# Reshaping a nanobody's interface with the monooxygenase HmoA

Target, the heme-degrading monooxygenase HmoA from Actinomycetes: MITLVNKVTVTGDLAEFERAHSAVAEFMRVQPGARRFQLLRSAEDPTVFVEVAEWESRDHHARALAAPGFYERAGVMRSLAEFERAMYDVVRTEEPSSGA

Starting nanobody: QVQLVESGGGLVQAGGSLRLSCAASGNTSNYIAMGWYRQTPGSQRELVATIFRLTTTGAGNTNYVDSVKGRFTISGDNAKNTVYLQMSSLKPEDTAVYYCNLRLDNPKSYPPDLYWGQGTQVTVSS

Predicted starting complex, target first:
């Protein structure tokens, strides 16, 4: 399990970014090893997002980036936003205690 | 600036062999994958083989299109930033311009940067 964290600062049209991101996410979530994807929007700055994408492994993610159709969907993103991404291992997950 | 230079193409009789080389220069330390594509006039580039820079050891770091499985082998030499395509049992339908490709992970851009070589001609005569 590996987690990709991608800070996104939208510099183009927000609606176009959201549509482009949705198209890429739809493509990526059917790729082998894709897990949970989340797109978070900053509460303080509506042009700032963080994508958190879970993949079964680094190798699965690398294969998805080379899959046919990826660049056709993702290419426009270069003109819509600035990116800063890195990969993380989950060290710990803490769930709240509930007596329900 | 990344540059890719292909070599090793040429004319060969059916059943013969060729070894293509692709040397990468520039800052390639973050590459995700390198590969070979081929193209005939009037068609789009077709994937032939990919080699991934995987973090785990073992099988599965290469991928091939079905038409070349068992005949072509992709390999890499990280010390030379070079990938090879060993082509055996060549057929006339393998005739094409072969292009090297590199996908570079740049954490400040998306999608990953995509680089192509100039191509090398492979001609298989019957």

Residues are numbered sequentially along each chain, not by an antibody scheme. The nanobody's CDR1 and CDR2 loops face a helical stretch of the target around Asp59, Ala62, Arg63 and Ala66. CDR3 lies across the target's helical residues from Phe70 to Arg78 and reaches the strand carrying Phe83, Glu84 and Arg85.

All structures here are computed, so read every effect on binding as a prediction rather than a measurement. Each trial mutates the nanobody and is compared with the best design so far.

## CDR1 and CDR2 along the helix

Trial 1 pairs F52P with T56S. Phe52 rests on the target's Ala62, Arg63 and Ala66, and Thr56 hydrogen-bonds to its Asp59. The variant's predicted affinity stays about level with the starting design, which is retained. Pro52 reaches only Arg63 and Ser56 loses the bond, but new contacts elsewhere may compensate.

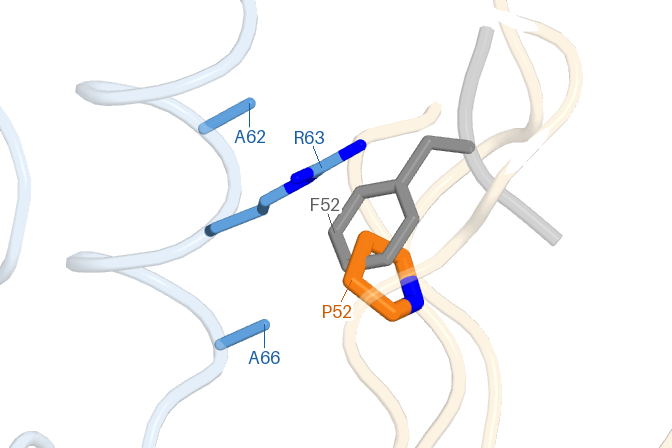
F52P beside target Ala62, Arg63 and Ala66, with the old side chain gray, the new one orange and target residues blue. Dashes in these pictures mark polar contacts in a single prediction; the discussion ignores those that don't recur across predictions.

Trial 2 combines I32K and T55E. Ile32 leans on the target's Ala62, and Thr55 on its Arg58. Under these mutations, modeled affinity moves downward, and they are dropped. Neither new residue holds a lasting contact, so the design seems to give up packing without gaining a charge partner.

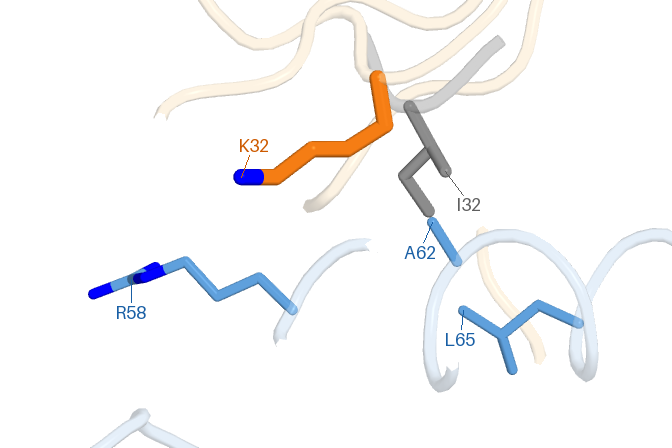
I32K with target Arg58, Ala62 and Leu65.

## The CDR3 tip and its surroundings

Trial 3 makes K108R and Y110F. Lys108 grazes the target's Phe83, while Tyr110 sits against its Phe70, Met77 and Phe83 and shares a backbone hydrogen bond with its Arg78. Predicted recognition of the target improves, and this becomes the best design so far. Arg108 still only grazes Phe83, but Phe110 keeps the old contacts and adds the target's Val24 and Ala74. Shedding a hydroxyl plausibly suits this nonpolar pocket, although the two mutations are not tested apart.

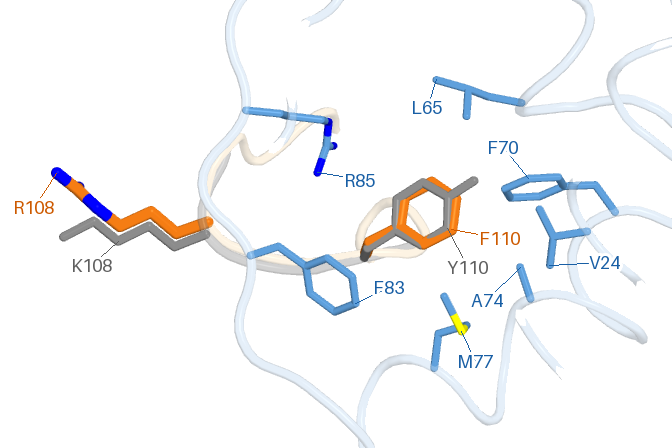
Y110F and K108R with target Val24, Phe70, Ala74, Met77 and Phe83.

Trial 4 introduces I32V and R108Y. Ile32 now touches the target's Ala62 and Leu65, and Arg108 skims its Phe83. The variant is predicted to associate less readily and is set aside. Val32 keeps both partners and Tyr108 meets the target's Glu84, while Phe110 loses target Ala74. A smaller side chain at 32 or the lost positive charge at 108 could be responsible.

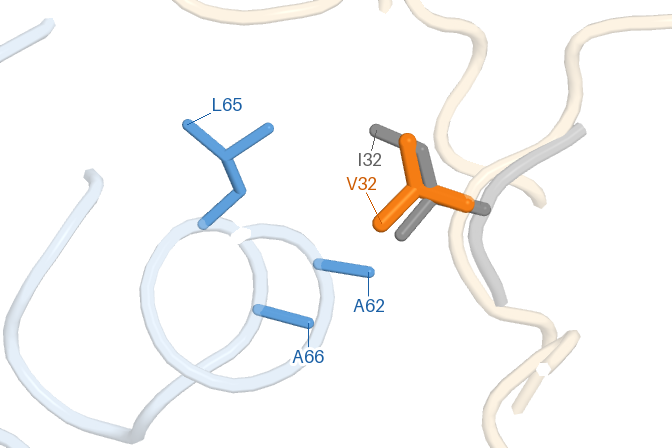
I32V with target Ala62, Leu65 and Ala66.

Trial 5 tests F110Q alone, replacing the ring that lies among the target's Val24, Phe70, Ala74, Met77 and Phe83. The variant is expected to bind far more weakly, so Phe110 stays. Gln110 hydrogen-bonds to the target's Asn6 but keeps only Phe83 from the pocket, and the loop loses backbone bonds to target Arg78 and Arg85. A polar contact apparently cannot replace a buried ring that also positions the loop.

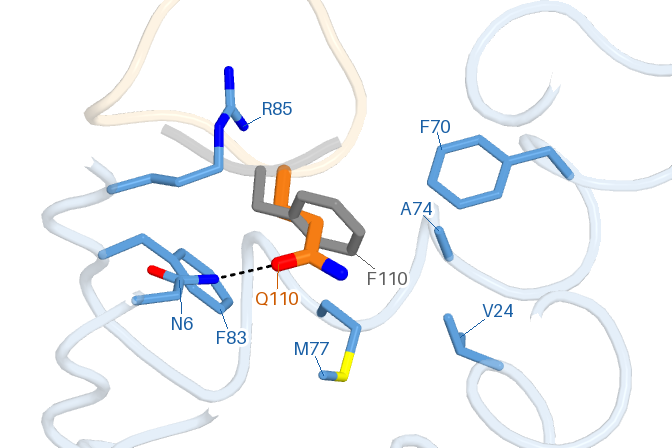
F110Q with target Asn6, Val24, Phe70, Met77 and Phe83.

## CDR2 and the base of CDR3

Trial 6 joins F52L and R103I. Phe52 contacts the target's Arg63 and Ala66, and Arg103 its Ala66 and Tyr71. The outcome is a predicted gain in binding, and both mutations are carried forward. Leu52 settles against Ala62 and Arg63, Ile103 keeps its predecessor's partners, and framework Leu47 meets the target's Pro68. Aliphatic side chains may fit this surface better, particularly as Arg103 had no salt bridge to justify its charge, but neither mutation is isolated.

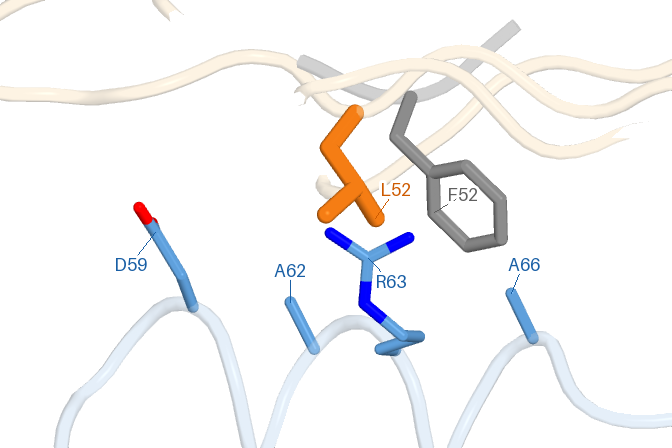
F52L with target Asp59, Ala62, Arg63 and Ala66.

Trial 7 is L54T, at a leucine pressed against the target's Asp59. Predicted affinity rises, making this the best design so far. Thr54 hydrogen-bonds to Asp59, Leu52 now reaches it too, and the backbone of framework Thr62 bonds to target Arg63. Removing a bulky, greasy group from beside a carboxylate may matter as much as the new bond.

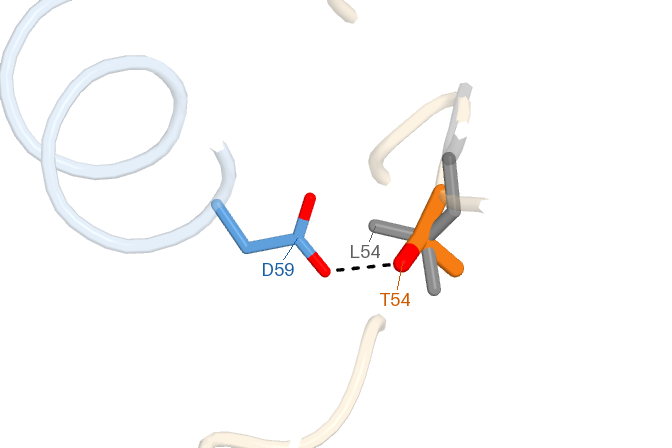
L54T next to target Asp59.

## Around the target's Arg78, Glu84 and Arg85

Trial 8 brings T28I and D113N. Thr28 has no stable partner, while Asp113 forms a salt bridge with the target's Arg78. Modeled affinity hardly moves, and neither mutation is kept. Ile28 stays out of the interface and Asn113 hydrogen-bonds to Arg78, suggesting that a neutral partner suffices here.

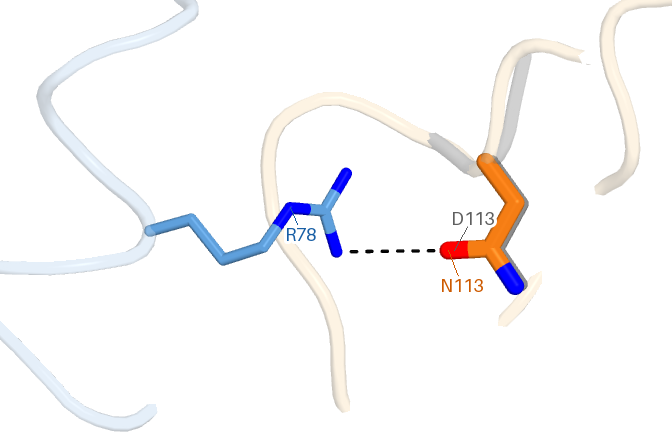
D113N next to target Arg78.

Trial 9 applies D105Q and P111E. Asp105 pairs with the target's Arg85, while Pro111 nestles against its Phe70, Tyr71, Ala74 and Gly75 and bonds through the backbone to its Arg78. Predicted recognition is far poorer, and the pair is discarded. Gln105 loses the salt bridge. Glu111 forms one with Arg78 but retains only Tyr71 of its packing partners, and the binder's Ser109, Phe110 and Asp113 lose their bonds to Arg78. The new charge pair seems to come at the expense of a whole network.

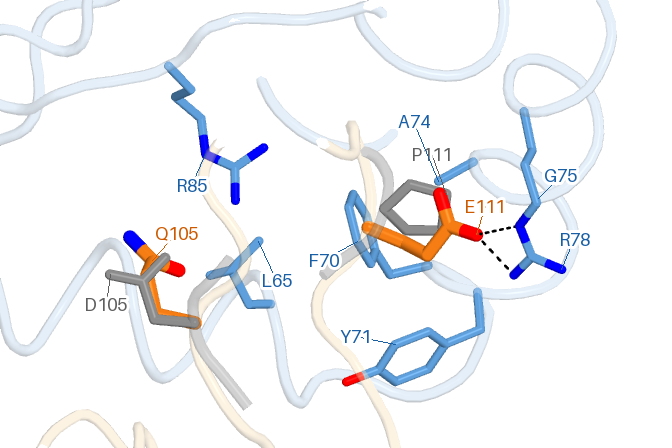
P111E and D105Q with target Phe70, Tyr71, Ala74, Gly75, Arg78 and Arg85.

Trial 10 couples L52F with R108G. Leu52 touches the target's Asp59, Ala62 and Arg63, and Arg108 by now forms a salt bridge with its Glu84. The variant is predicted to associate much less readily and is not adopted. Phe52 shifts to Arg63 and Ala66, Gly108 cannot pair with Glu84, and Pro107 loses its backbone bond to target Arg85. Glycine may loosen the loop, though the restored ring could share the blame.

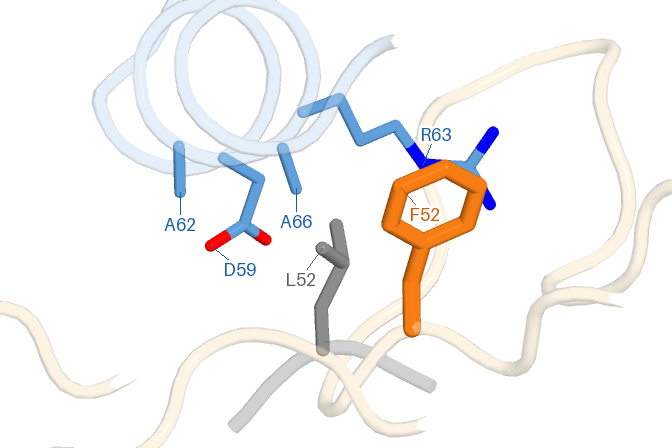
L52F with target Asp59, Ala62, Arg63 and Ala66.

Trial 11 makes T54V and P107L. Thr54 bonds to the target's Asp59, and Pro107 pairs backbone to backbone with its Arg85. The variant is expected to bind more weakly, so the best design so far stands. Val54 only brushes Asp59. Leu107 keeps the backbone bond and adds packing with target Arg85 and Met87, but Asn106 loses its bond to Arg85 and Arg108 its salt bridge. Extra packing may not repay these disturbed polar contacts.

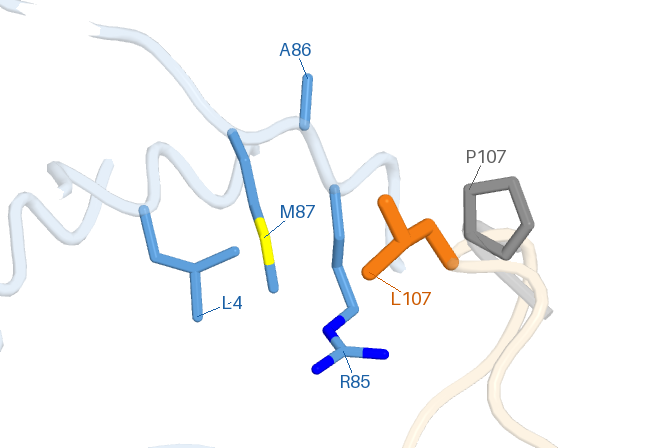
P107L with target Arg85, Ala86 and Met87.

Trial 12 combines I103V and D105E. Ile103 lies against the target's Ala66 and Tyr71, and Asp105 pairs with its Arg85. The outcome is a large predicted loss of binding, and both are dropped. Glu105 preserves the salt bridge, but Val103 scarcely reaches Tyr71, and Leu47, Leu52 and Thr62 each lose a contact. One side chain shrinking while the other lengthens may shift how the nanobody sits.

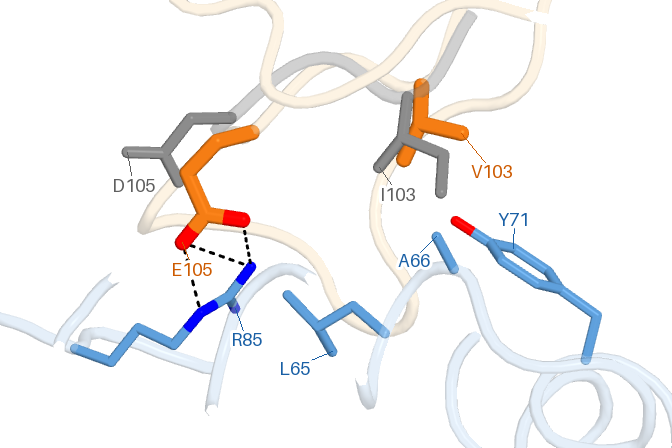
I103V and D105E with target Leu65, Ala66, Tyr71 and Arg85.

## The nonpolar face of CDR3

Trial 13 introduces F110I and L114F. Phe110 fills the pocket of target Val24, Phe70, Met77 and Phe83, and Leu114 touches target Tyr71. Predicted affinity sinks far below the best design so far, which is retained. Phe114 adds Phe70, but Ile110 keeps only Phe83 and loses the backbone bond to target Arg78. Together with F110Q, this suggests that the pocket needs a ring's size and shape as well as hydrophobicity.

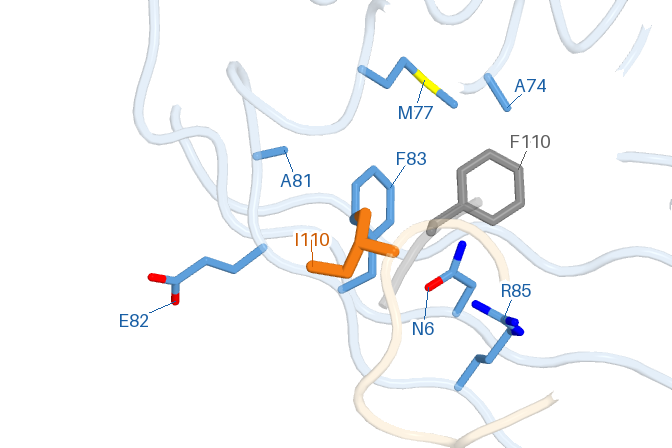
F110I with target Ala74, Met77, Phe83 and Arg85.

Trial 14 pairs P111L with L114F. Pro111 fits against the target's Phe70, Tyr71, Ala74 and Gly75, and Leu114 against Tyr71. Modeled affinity moves sharply downward, and the pair is discarded. Phe114 still meets Tyr71, while Leu111 touches only Ala74 and Arg78 and loses the backbone bond. Proline's compact ring probably suits this spot, although Phe114, shared with the previous trial, could contribute to both losses.

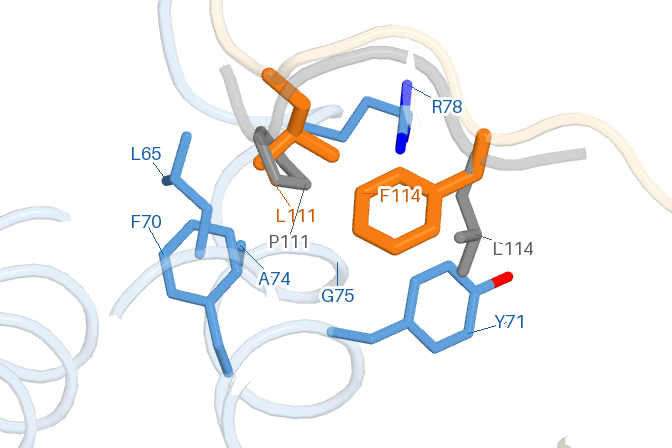
P111L and L114F with target Phe70, Tyr71, Ala74, Gly75 and Arg78.

## Polar contacts at the edges

Trial 15 tests N106D, at a residue whose backbone bonds to the target's Arg85. Predicted recognition is poorer, so Asn106 stays. Asp106 keeps that bond but gains no salt bridge, while Ser109 loses target Arg78 and Phe110 loses target Val24. An unpaired charge beside Asp105 may unsettle the loop.

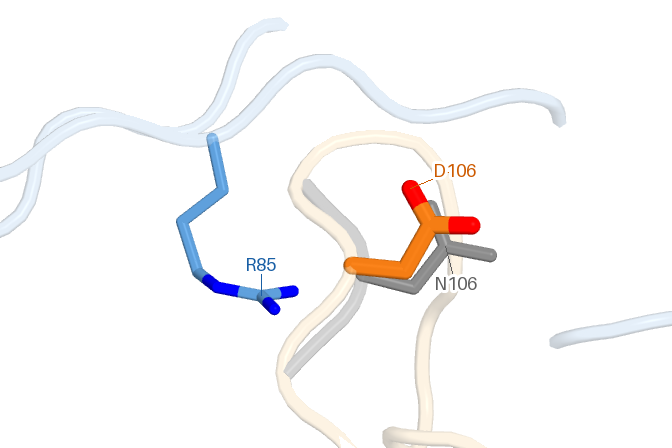
N106D next to target Arg85.

Trial 16 applies Y31I and T54G. Tyr31 makes no lasting contact, and Thr54 bonds to the target's Asp59. The variant is predicted to associate about as readily as the best design so far, which remains in place. Neither new residue engages the target. The bond to Asp59 thus looks dispensable, and the benefit of L54T may come mostly from removing leucine.

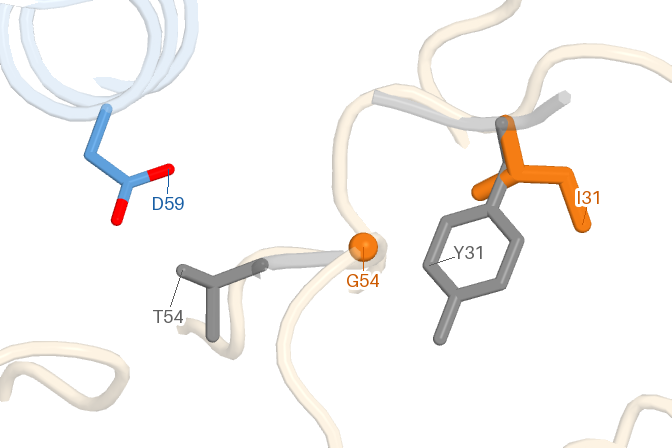
T54G and Y31I with target Asp59.

Trial 17 makes S109D and D113L. Ser109 hydrogen-bonds to the target's Arg78 and, through its backbone, to Arg85, while Asp113 forms a salt bridge with Arg78. The two designs are expected to bind about equally, and the mutations are not kept. Leu113 makes only glancing contact, but Asp109 takes over the salt bridge, so Arg78 seems to accept a partner from either position.

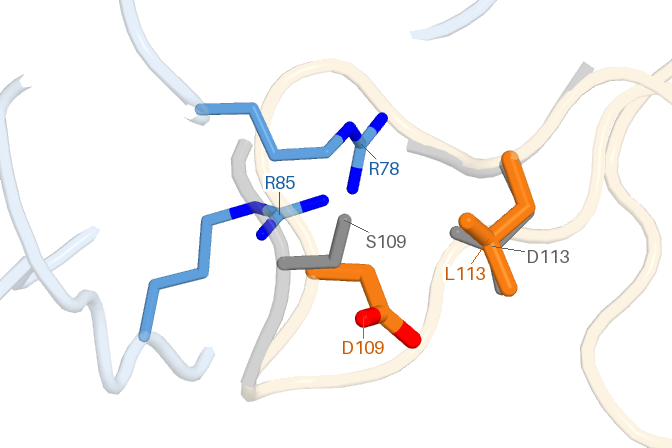
S109D and D113L with target Arg78 and Arg85.

## The interface as a whole

The best design overall comes from trial 7 and carries F52L, L54T, R103I, K108R and Y110F. It is predicted to bind far better than the starting nanobody, with a confidently modeled interface.

Final nanobody: QVQLVESGGGLVQAGGSLRLSCAASGNTSNYIAMGWYRQTPGSQRELVATILRTTTTGAGNTNYVDSVKGRFTISGDNAKNTVYLQMSSLKPEDTAVYYCNLILDNPRSFPPDLYWGQGTQVTVSS

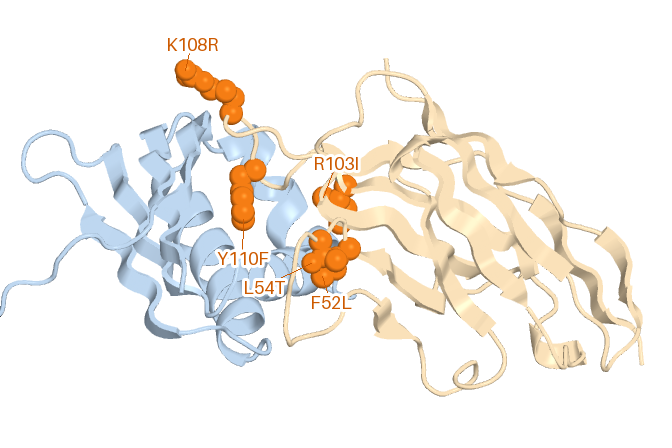
The final complex, with the target pale blue, the nanobody pale orange and side chains that differ from the start as orange spheres.

The predictions favor a binder anchored by CDR3, with Phe110 in the target's nonpolar pocket and Pro111 and Pro112 against the helix carrying its Phe70 and Tyr71. The binder's Asp105, Asn106, Pro107 and Arg108 hold the strand at target Glu84 and Arg85 through charge pairs and backbone bonds. Along the target's Asp59 to Ala66, the models prefer aliphatic Ile32, Leu52 and Ile103, and a small residue such as threonine or glycine at 54. Target Arg78 appears content with a polar or acidic partner at binder position 109 or 113.

The predictions argue against losing the ring at 110 or adding an acid at 106. Less certainly, because these mutations come in pairs, they also disfavor replacing Pro107, Pro111 or Asp105, removing the positive charge at 108, shortening Ile32 or Ile103, and enlarging Leu114.